# Fitting a nanobody to a helical face of phospholipase A2

The site on this Anatidae phospholipase A2 posed a problem of mixed chemistry. Its largely helical surface placed leucines, cysteines and a tryptophan beside charged side chains, so a binder had to cover nonpolar atoms without leaving a buried charge unpaired.

Target sequence: MNSLLVLALLPADFPPGSSLAGGNLWDLQKMLTKVTGRNAILYYSFYGCYCGLGGRGRPKDATDRCCQLHDTCYDGLLRHGCDAKKQRYRYSWHGGSPTCHRDSWCAQLSCECDRSLGLCLRSSRRSYSKRYRLYPRYRCR

Starting nanobody: QVQLQESGGGLVQPGGSLRLSCAASGSVSDIEIMGWYRQPPGKQREWVATIIGERVLFYADSVKGRFAISRDNAKNTVYLQMNDLKPEDTAVYYCNARTRKSRSWGQGTQVTVSS

In silico complex, binder last:
Amino acid sequence: MNSLLVLALLPADFPPGSSLAGGNLWDLQKMLTKVTGRNAILYYSFYGCYCGLGGRGRPKDATDRCCQLHDTCYDGLLRHGCDAKKQRYRYSWHGGSPTCHRDSWCAQLSCECDRSLGLCLRSSRRSYSKRYRLYPRYRCR
Amino acid sequence: QVQLQESGGGLVQPGGSLRLSCAASGSVSDIEIMGWYRQPPGKQREWVATIIGERVLFYADSVKGRFAISRDNAKNTVYLQMNDLKPEDTAVYYCNARTRKSRSWGQGTQVTVSS
């Protein structure tokens, strides 16, 4: 999760369809933005105790719990030889949600982790709180 | 080595329900990821559902809302509750478990949905 070279070198409005070597962070950002209707970097990169970089402590709200489950998903895959942070995948957009393509086990489940996050964040939009948008992680107990 | 044993398959009428079980034995302490796949007659095996730990659940779109995966870690058993069954759910259902170094498959259990 700590490698942000692509994000540090490119503006947030980089054109769609670029063939960047960014791994799953690029795929995740694009999917979440489309699913939630919000710029995922702006709204979710530093939210609460779990959104963005991995975290600890009690999640602050429903949005933060979505991110906690996503962290759990990635950690489980990593323990079994699938680095979802670096895994590219493909998906189609059908009926207002992404549909992950058949692929290697790691690609398909990485996609499912991210799809689940996007849908969870969308369903939690009504309780989203701006006070957690840039939450200091030292307060996560 | 992990061994998997499915049970609970059978013949059921459309709209009915079945609960599949998959008991894991052997070196089970490393199993975190379990799931269900199915192979309909004349088709390739397809993914149905996966559980990571106890709380991270995924479903194929074709079964979402009708099927529920769960597990009992004390028994090292994963379940697939199948409701509102349709003829297209007819398949051999396979349990799968992943460890850090390998994955294991069960022998399969037949589910047939017909009048």

All structures and binding outcomes here were estimated by computation, and none was measured. Residues were numbered sequentially along each chain, not by an antibody scheme. Every replacement was made in the binder, on the best design so far, called the baseline.

## Design 1: p.Arg98Gln

Arg98, in the binder's CDR3 loop, rested against target Trp105. With p.Arg98Gln, predicted binding was essentially flat, and the baseline stood. Glutamine kept the contact, suggesting that a positive charge was unnecessary here.

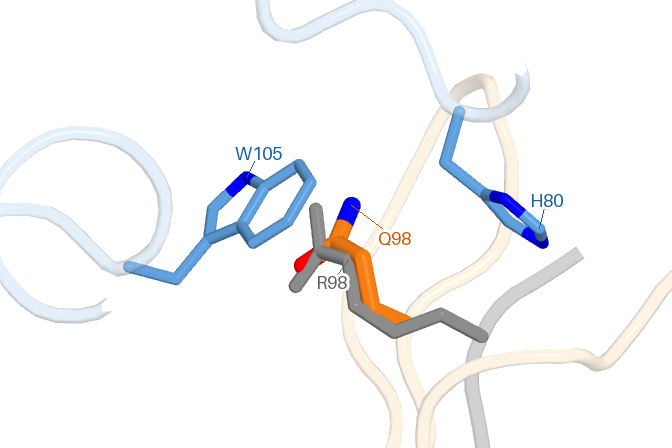
The p.Arg98Gln site near target His80 and Trp105, with the old side chain gray, the new one orange and target residues blue. Only one of the repeated predictions is pictured each time, with dashes for its possible hydrogen bonds; a bond that most other predictions lack is treated as absent in the text.

## Design 2: p.Glu32Gln, p.Thr50Ile and p.Phe58Arg

Glu32 in CDR1 formed a salt bridge with target Arg79 and touched His80. In CDR2, Thr50 met target Leu109, while Phe58 covered target Cys73, Glu112, Cys113 and Ser116. The binder bearing these replacements was predicted to stick far worse than the baseline. No reliable complex emerged, and no single replacement could be blamed.

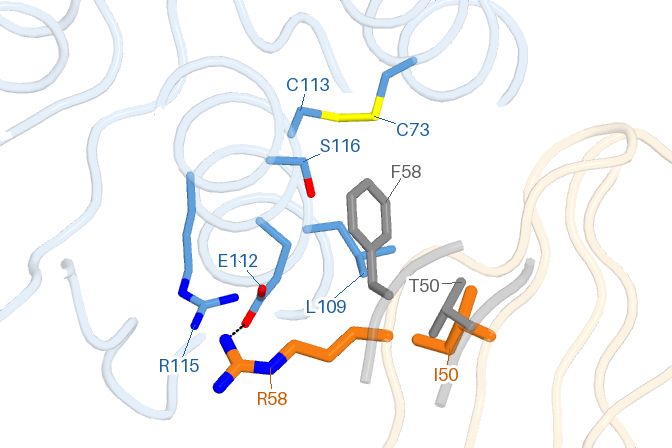
Replacements p.Phe58Arg and p.Thr50Ile near target Cys73, Leu109 and Glu112.

## Design 3: p.Phe58Asp

Here only Phe58, the ring over the target's cysteines and Glu112, changed. With aspartate there, modelled binding was severely compromised. The binder found no dependable orientation, probably because a nonpolar cover had become a negative charge beside target Glu112.

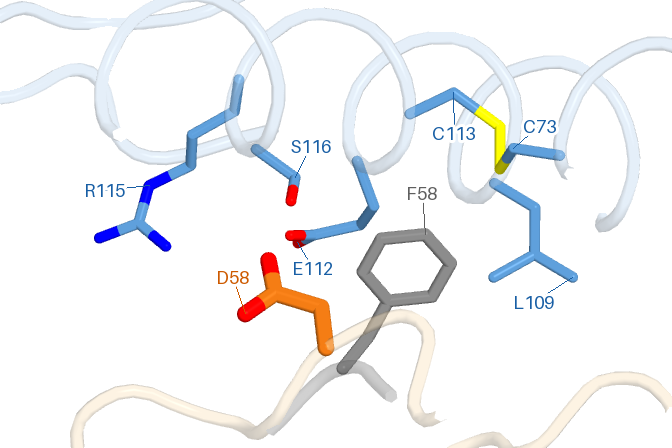
The p.Phe58Asp variant laid onto the earlier pose, near target Cys73, Glu112 and Cys113.

## Design 4: p.Asp30Tyr and p.Arg98His

Asp30 in CDR1 grazed target His80, and Arg98 lay on target Trp105. This variant was predicted to perform far better and became the baseline. Tyr30 made no lasting contact, while His98 and binder Arg103 met Trp105. Histidine's ring may have suited the flat indole, but the replacements were not tested separately.

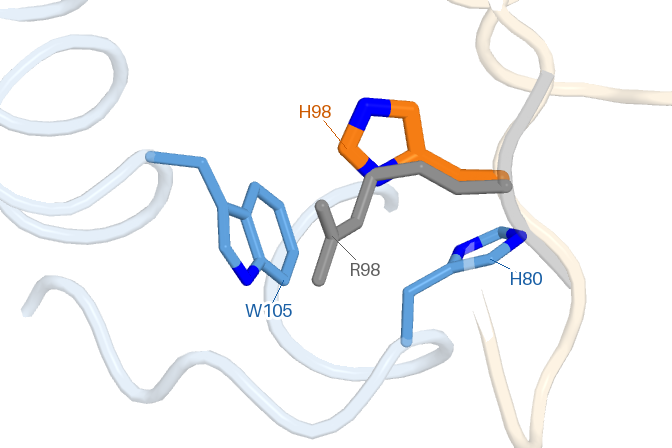
Replacement p.Arg98His beside target His80 and Trp105.

## Design 5: p.Thr50Val and p.Arg100Asp

Thr50 touched target Leu109, while Arg100 in CDR3 skimmed target Arg79 and His80. Together, the replacements seemed to hurt predicted binding badly. Val50 still met Leu109 and Asp100 still brushed His80, so the contacts did not explain the loss.

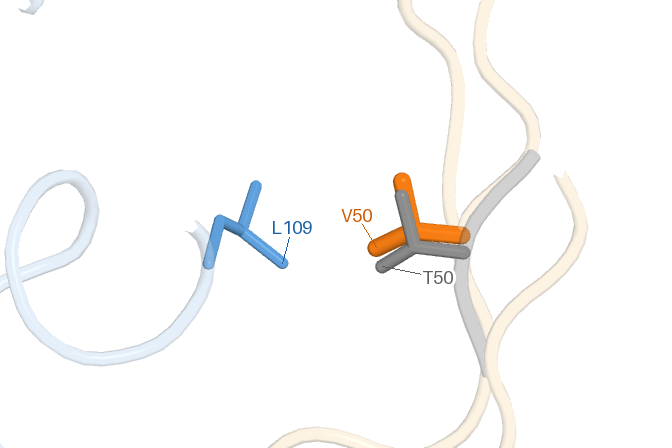
Replacement p.Thr50Val next to target Leu109.

## Design 6: p.Glu32Leu and p.Phe58Tyr

Glu32 paired with target Arg79, and Phe58 covered the target's cysteine patch. Predicted binding fell far below the baseline. No trustworthy arrangement was found; either the lost ion pair or tyrosine's added hydroxyl could have contributed.

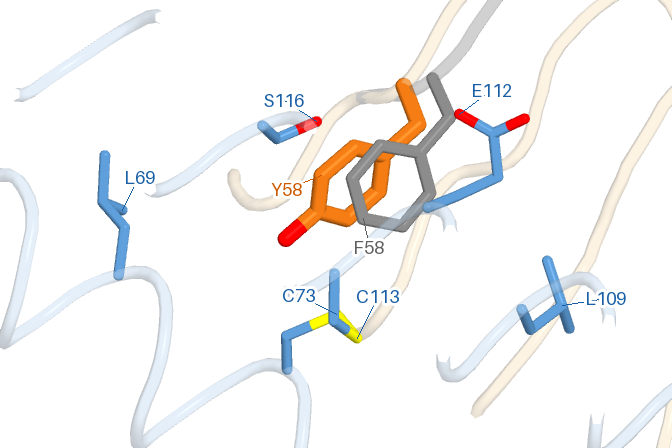
Replacement p.Phe58Tyr near target Cys73, Glu112 and Ser116.

## Design 7: p.Arg100Gln

Arg100 lay just within reach of target Arg79 and His80. The binder bearing glutamine was expected to stick about as well as the baseline, which was retained. Gln100 only brushed His80, consistent with a peripheral position.

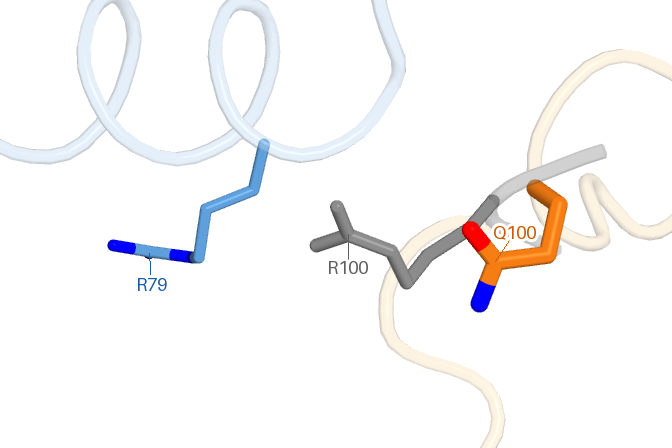
Replacement p.Arg100Gln near target Arg79.

## Design 8: p.Glu32Asp

Glu32 bridged to target Arg79 and leaned on His80. Shortening it to aspartate compromised predicted binding. Asp32 kept both interactions, and other binder residues gained contacts with target Leu77 and His80, leaving the decline unexplained.

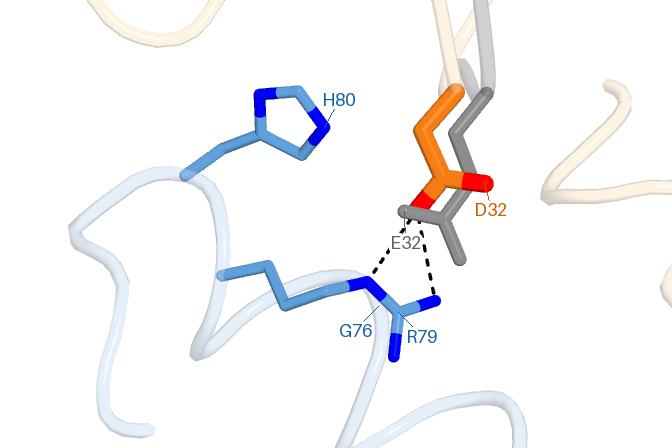
Replacement p.Glu32Asp beside target Gly76, Arg79 and His80.

## Design 9: p.Ile31Asp

Ile31 in CDR1 had no persistent target contact. The aspartate variant performed worse than the baseline in the prediction. Asp31 formed a salt bridge with target Arg79, but binder Glu32 lost its own and instead hydrogen-bonded to target His80. The new acid apparently traded one ion pair for another.

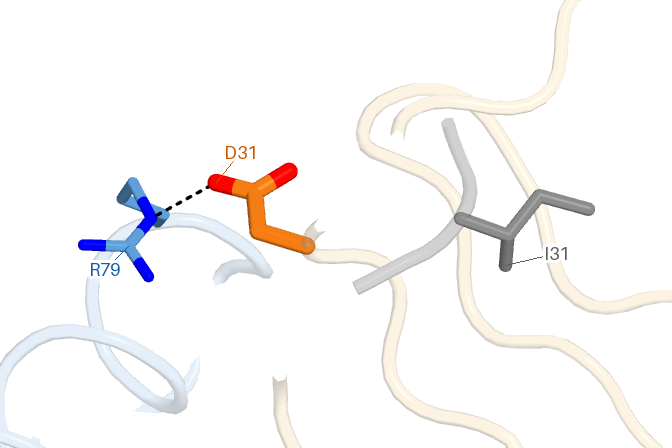
Replacement p.Ile31Asp near target Arg79, with the old binder laid onto the new pose.

## Design 10: p.Glu32His and p.His98Trp

Glu32 paired with target Arg79, and His98 rested on target Trp105. These replacements seemed to damage modelled binding greatly. His32 touched Arg79 without a salt bridge, and Trp98 met target His80 and Trp105. The binder shifted, separating its Thr50 from target Leu109, perhaps to accommodate the larger ring.

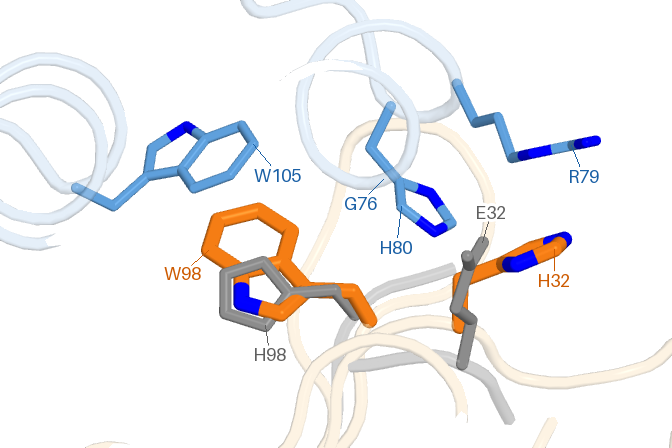
Replacements p.Glu32His and p.His98Trp near target Arg79, His80 and Trp105.

## Design 11: p.Ile31Asp, p.Phe58Leu and p.Arg103Ala

Ile31 lacked a steady partner, Phe58 covered the target's cysteine patch, and Arg103 in CDR3 touched target Trp105. Predicted binding rose, and all three replacements entered the baseline.

Leu58 still met target Cys73 and Glu112, Asp31 grazed target Arg79 and His80, and Ala103 lost contact. Binder Glu32 gave up its salt bridge, while binder Ile33 reached target Leu77 and Trp105, and framework Gln44 hydrogen-bonded to target Arg102. Since p.Ile31Asp alone had fared worse, the gain probably required at least one of its companions.

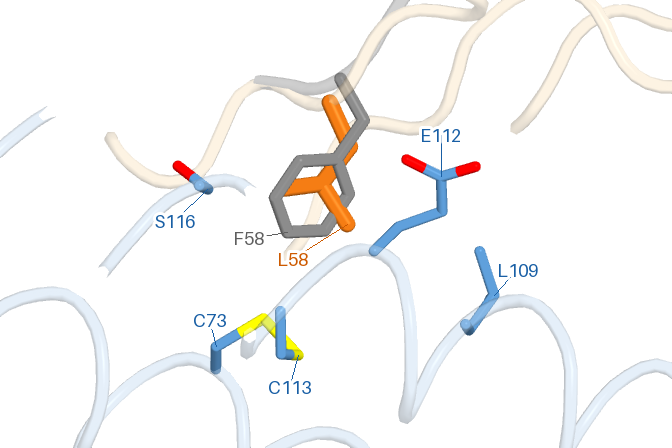
Replacement p.Phe58Leu near target Cys73, Glu112 and Cys113.

## Design 12: p.Arg55Trp and p.His98Met

Arg55 in CDR2 lay against target Leu69. His98 now hydrogen-bonded to target Trp105, packed against it, and made a backbone hydrogen bond with target His80. This binder was predicted to stick far worse than the baseline. Trp55 hardly reached Leu69, and Met98 kept the packing without the hydrogen bonds. Either change could have mattered, and binder Trp47 also lost target Gln108 and Leu109.

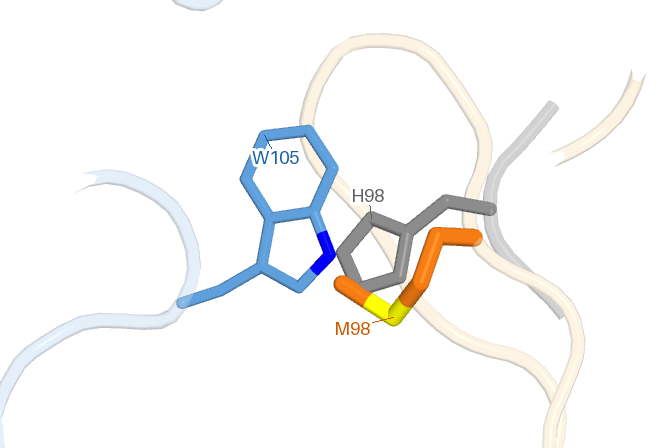
Replacement p.His98Met beside target Trp105.

## Design 13: p.Ile33Phe, p.Val56Met and p.Thr99Tyr

Ile33 in CDR1 touched target Leu77, His80 and Trp105. Val56 in CDR2 met target Leu69, Thr72 and Cys73, while Thr99 in CDR3 grazed target His80. Enlarging all three severely compromised predicted binding. Phe33 also reached target Gly76 and Leu109, Met56 lost Thr72, and Tyr99 stayed marginal. Binder Trp47, Ile52 and Leu58 each lost contacts, suggesting that the added bulk disturbed neighbouring packing.

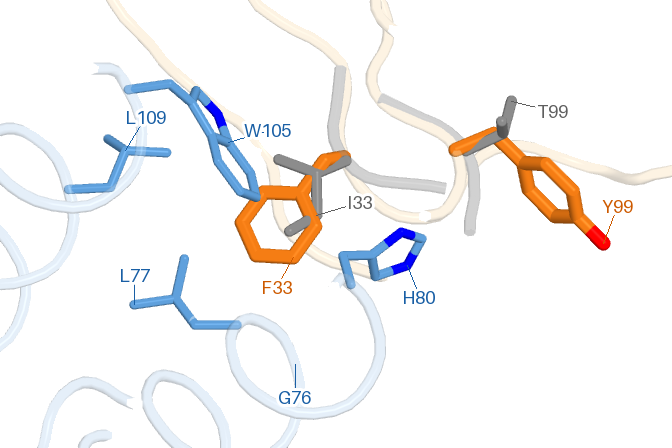
Replacements p.Ile33Phe and p.Thr99Tyr near target Leu77, His80 and Trp105.

## Design 14: p.Thr50Ala and p.Val56Leu

Thr50 met target Leu109, and Val56 sat against target Leu69, Thr72 and Cys73. The variant was computed to perform far worse than the baseline. Ala50 scarcely reached Leu109, Leu56 lost Thr72, and binder Ile52 left target Cys73 and Leu77. The CDR2 surface apparently fitted less closely.

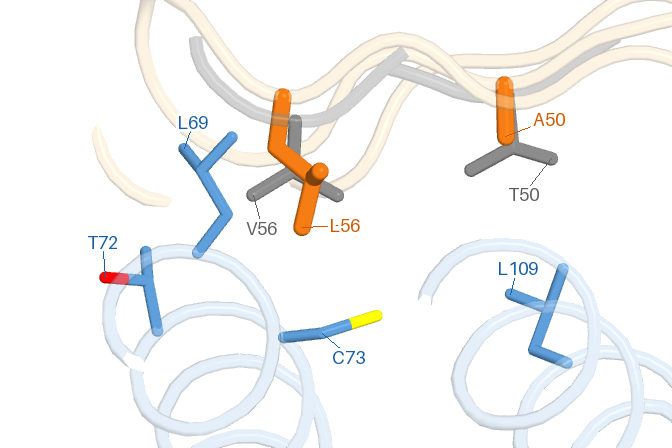
Replacements p.Val56Leu and p.Thr50Ala near target Thr72, Cys73 and Leu109.

## Design 15: p.His98Asp

His98 packed against target Trp105 and hydrogen-bonded to both it and target His80. Aspartate seemed to hurt predicted binding. Asp98 kept the Trp105 interactions but lost the backbone bond with His80, while binder Glu32 regained target Arg79. A charged carboxylate was plausibly a poorer neighbour for the indole than histidine's ring.

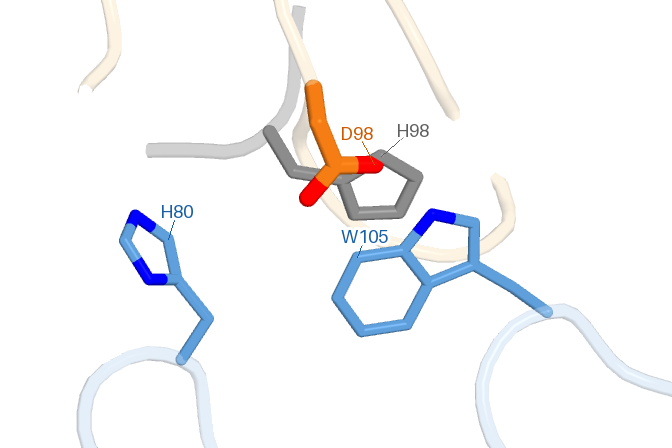
Replacement p.His98Asp beside target His80 and Trp105.

## Design 16: p.Glu32Asp

In this baseline, Glu32 hydrogen-bonded to target His80 and had no salt bridge. With aspartate, predicted binding went up, and the replacement was kept. Asp32 only skimmed His80, while binder Asp31 paired with target Arg79 and binder Arg100 packed against that arginine. The same replacement had lost ground in design 8; now the shorter acid may have left Arg79 free for Asp31.

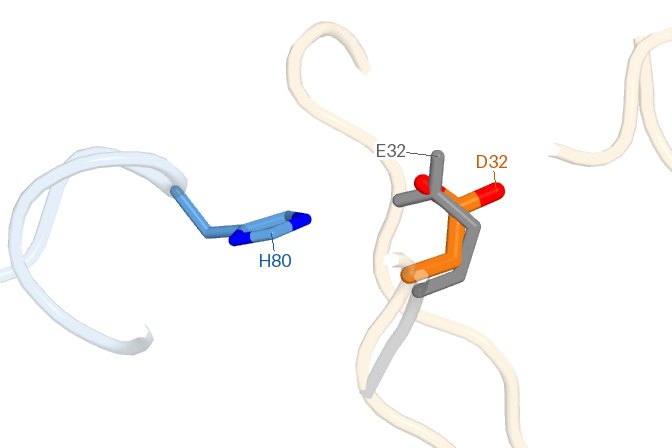
Replacement p.Glu32Asp near target His80.

## Design 17: p.Asp31Leu, p.Ile33Val and p.Leu58Pro

Asp31 held the salt bridge to target Arg79 and a backbone hydrogen bond with His80. Ile33 touched target Leu77, His80 and Trp105, and Leu58 met target Cys73 and Glu112. This binder was expected to stick far worse than the baseline. No credible complex formed, possibly reflecting the lost charge, reduced packing or proline's constraint on the backbone.

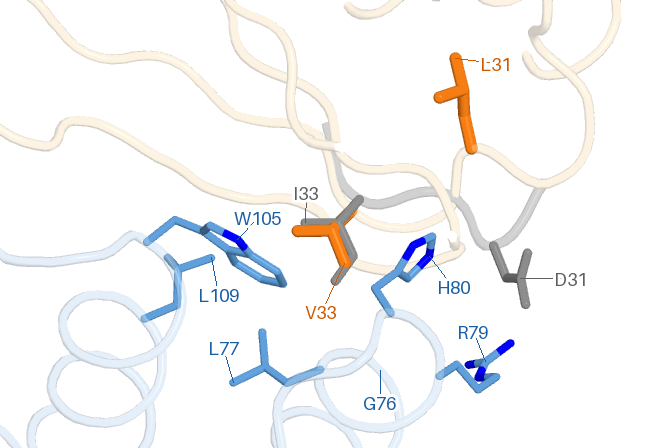
Replacements p.Ile33Val and p.Asp31Leu near target Leu77, Arg79 and His80.

## What the target asked of a binder

Design 16 was the best overall, with a confidently modelled interface and far better predicted binding than the start. It carried p.Asp30Tyr, p.Ile31Asp, p.Glu32Asp, p.Phe58Leu, p.Arg98His and p.Arg103Ala.

Final sequence: QVQLQESGGGLVQPGGSLRLSCAASGSVSYDDIMGWYRQPPGKQREWVATIIGERVLLYADSVKGRFAISRDNAKNTVYLQMNDLKPEDTAVYYCNAHTRKSASWGQGTQVTVSS

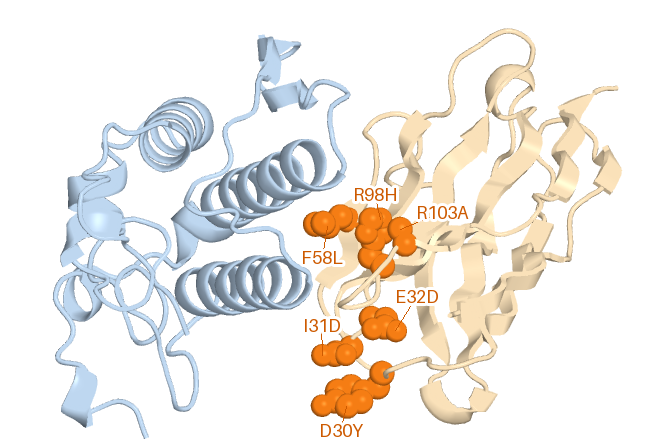
The final complex, with the target pale blue, the binder pale orange and side chains differing from the start as orange spheres.

The predictions favored a closely fitted, mostly nonpolar centre: binder Ile33, Trp47, Thr50, Ile52, Val56 and Leu58 over target Cys73, Leu77, Trp105, Leu109 and their neighbours. Position 58 suited leucine or phenylalanine, and binder His98 offered target Trp105 a compact ring with hydrogen bonding.

At the rim, they favored an acid facing target Arg79, finally binder Asp31 with the short Asp32 beside it. Framework Gln44 and Asp61 supplied polar links to target Arg102, Thr99 and Arg115, although neither was varied.

The clearest things to avoid were aspartate at binder positions 58 and 98. Changes at 33, 50 and 56, or loss of the acid at 32, also accompanied large predicted losses, though only in combinations. The CDR1 acids called for choosing in context, since aspartate at either 31 or 32 appeared in both a predicted loss and a predicted gain.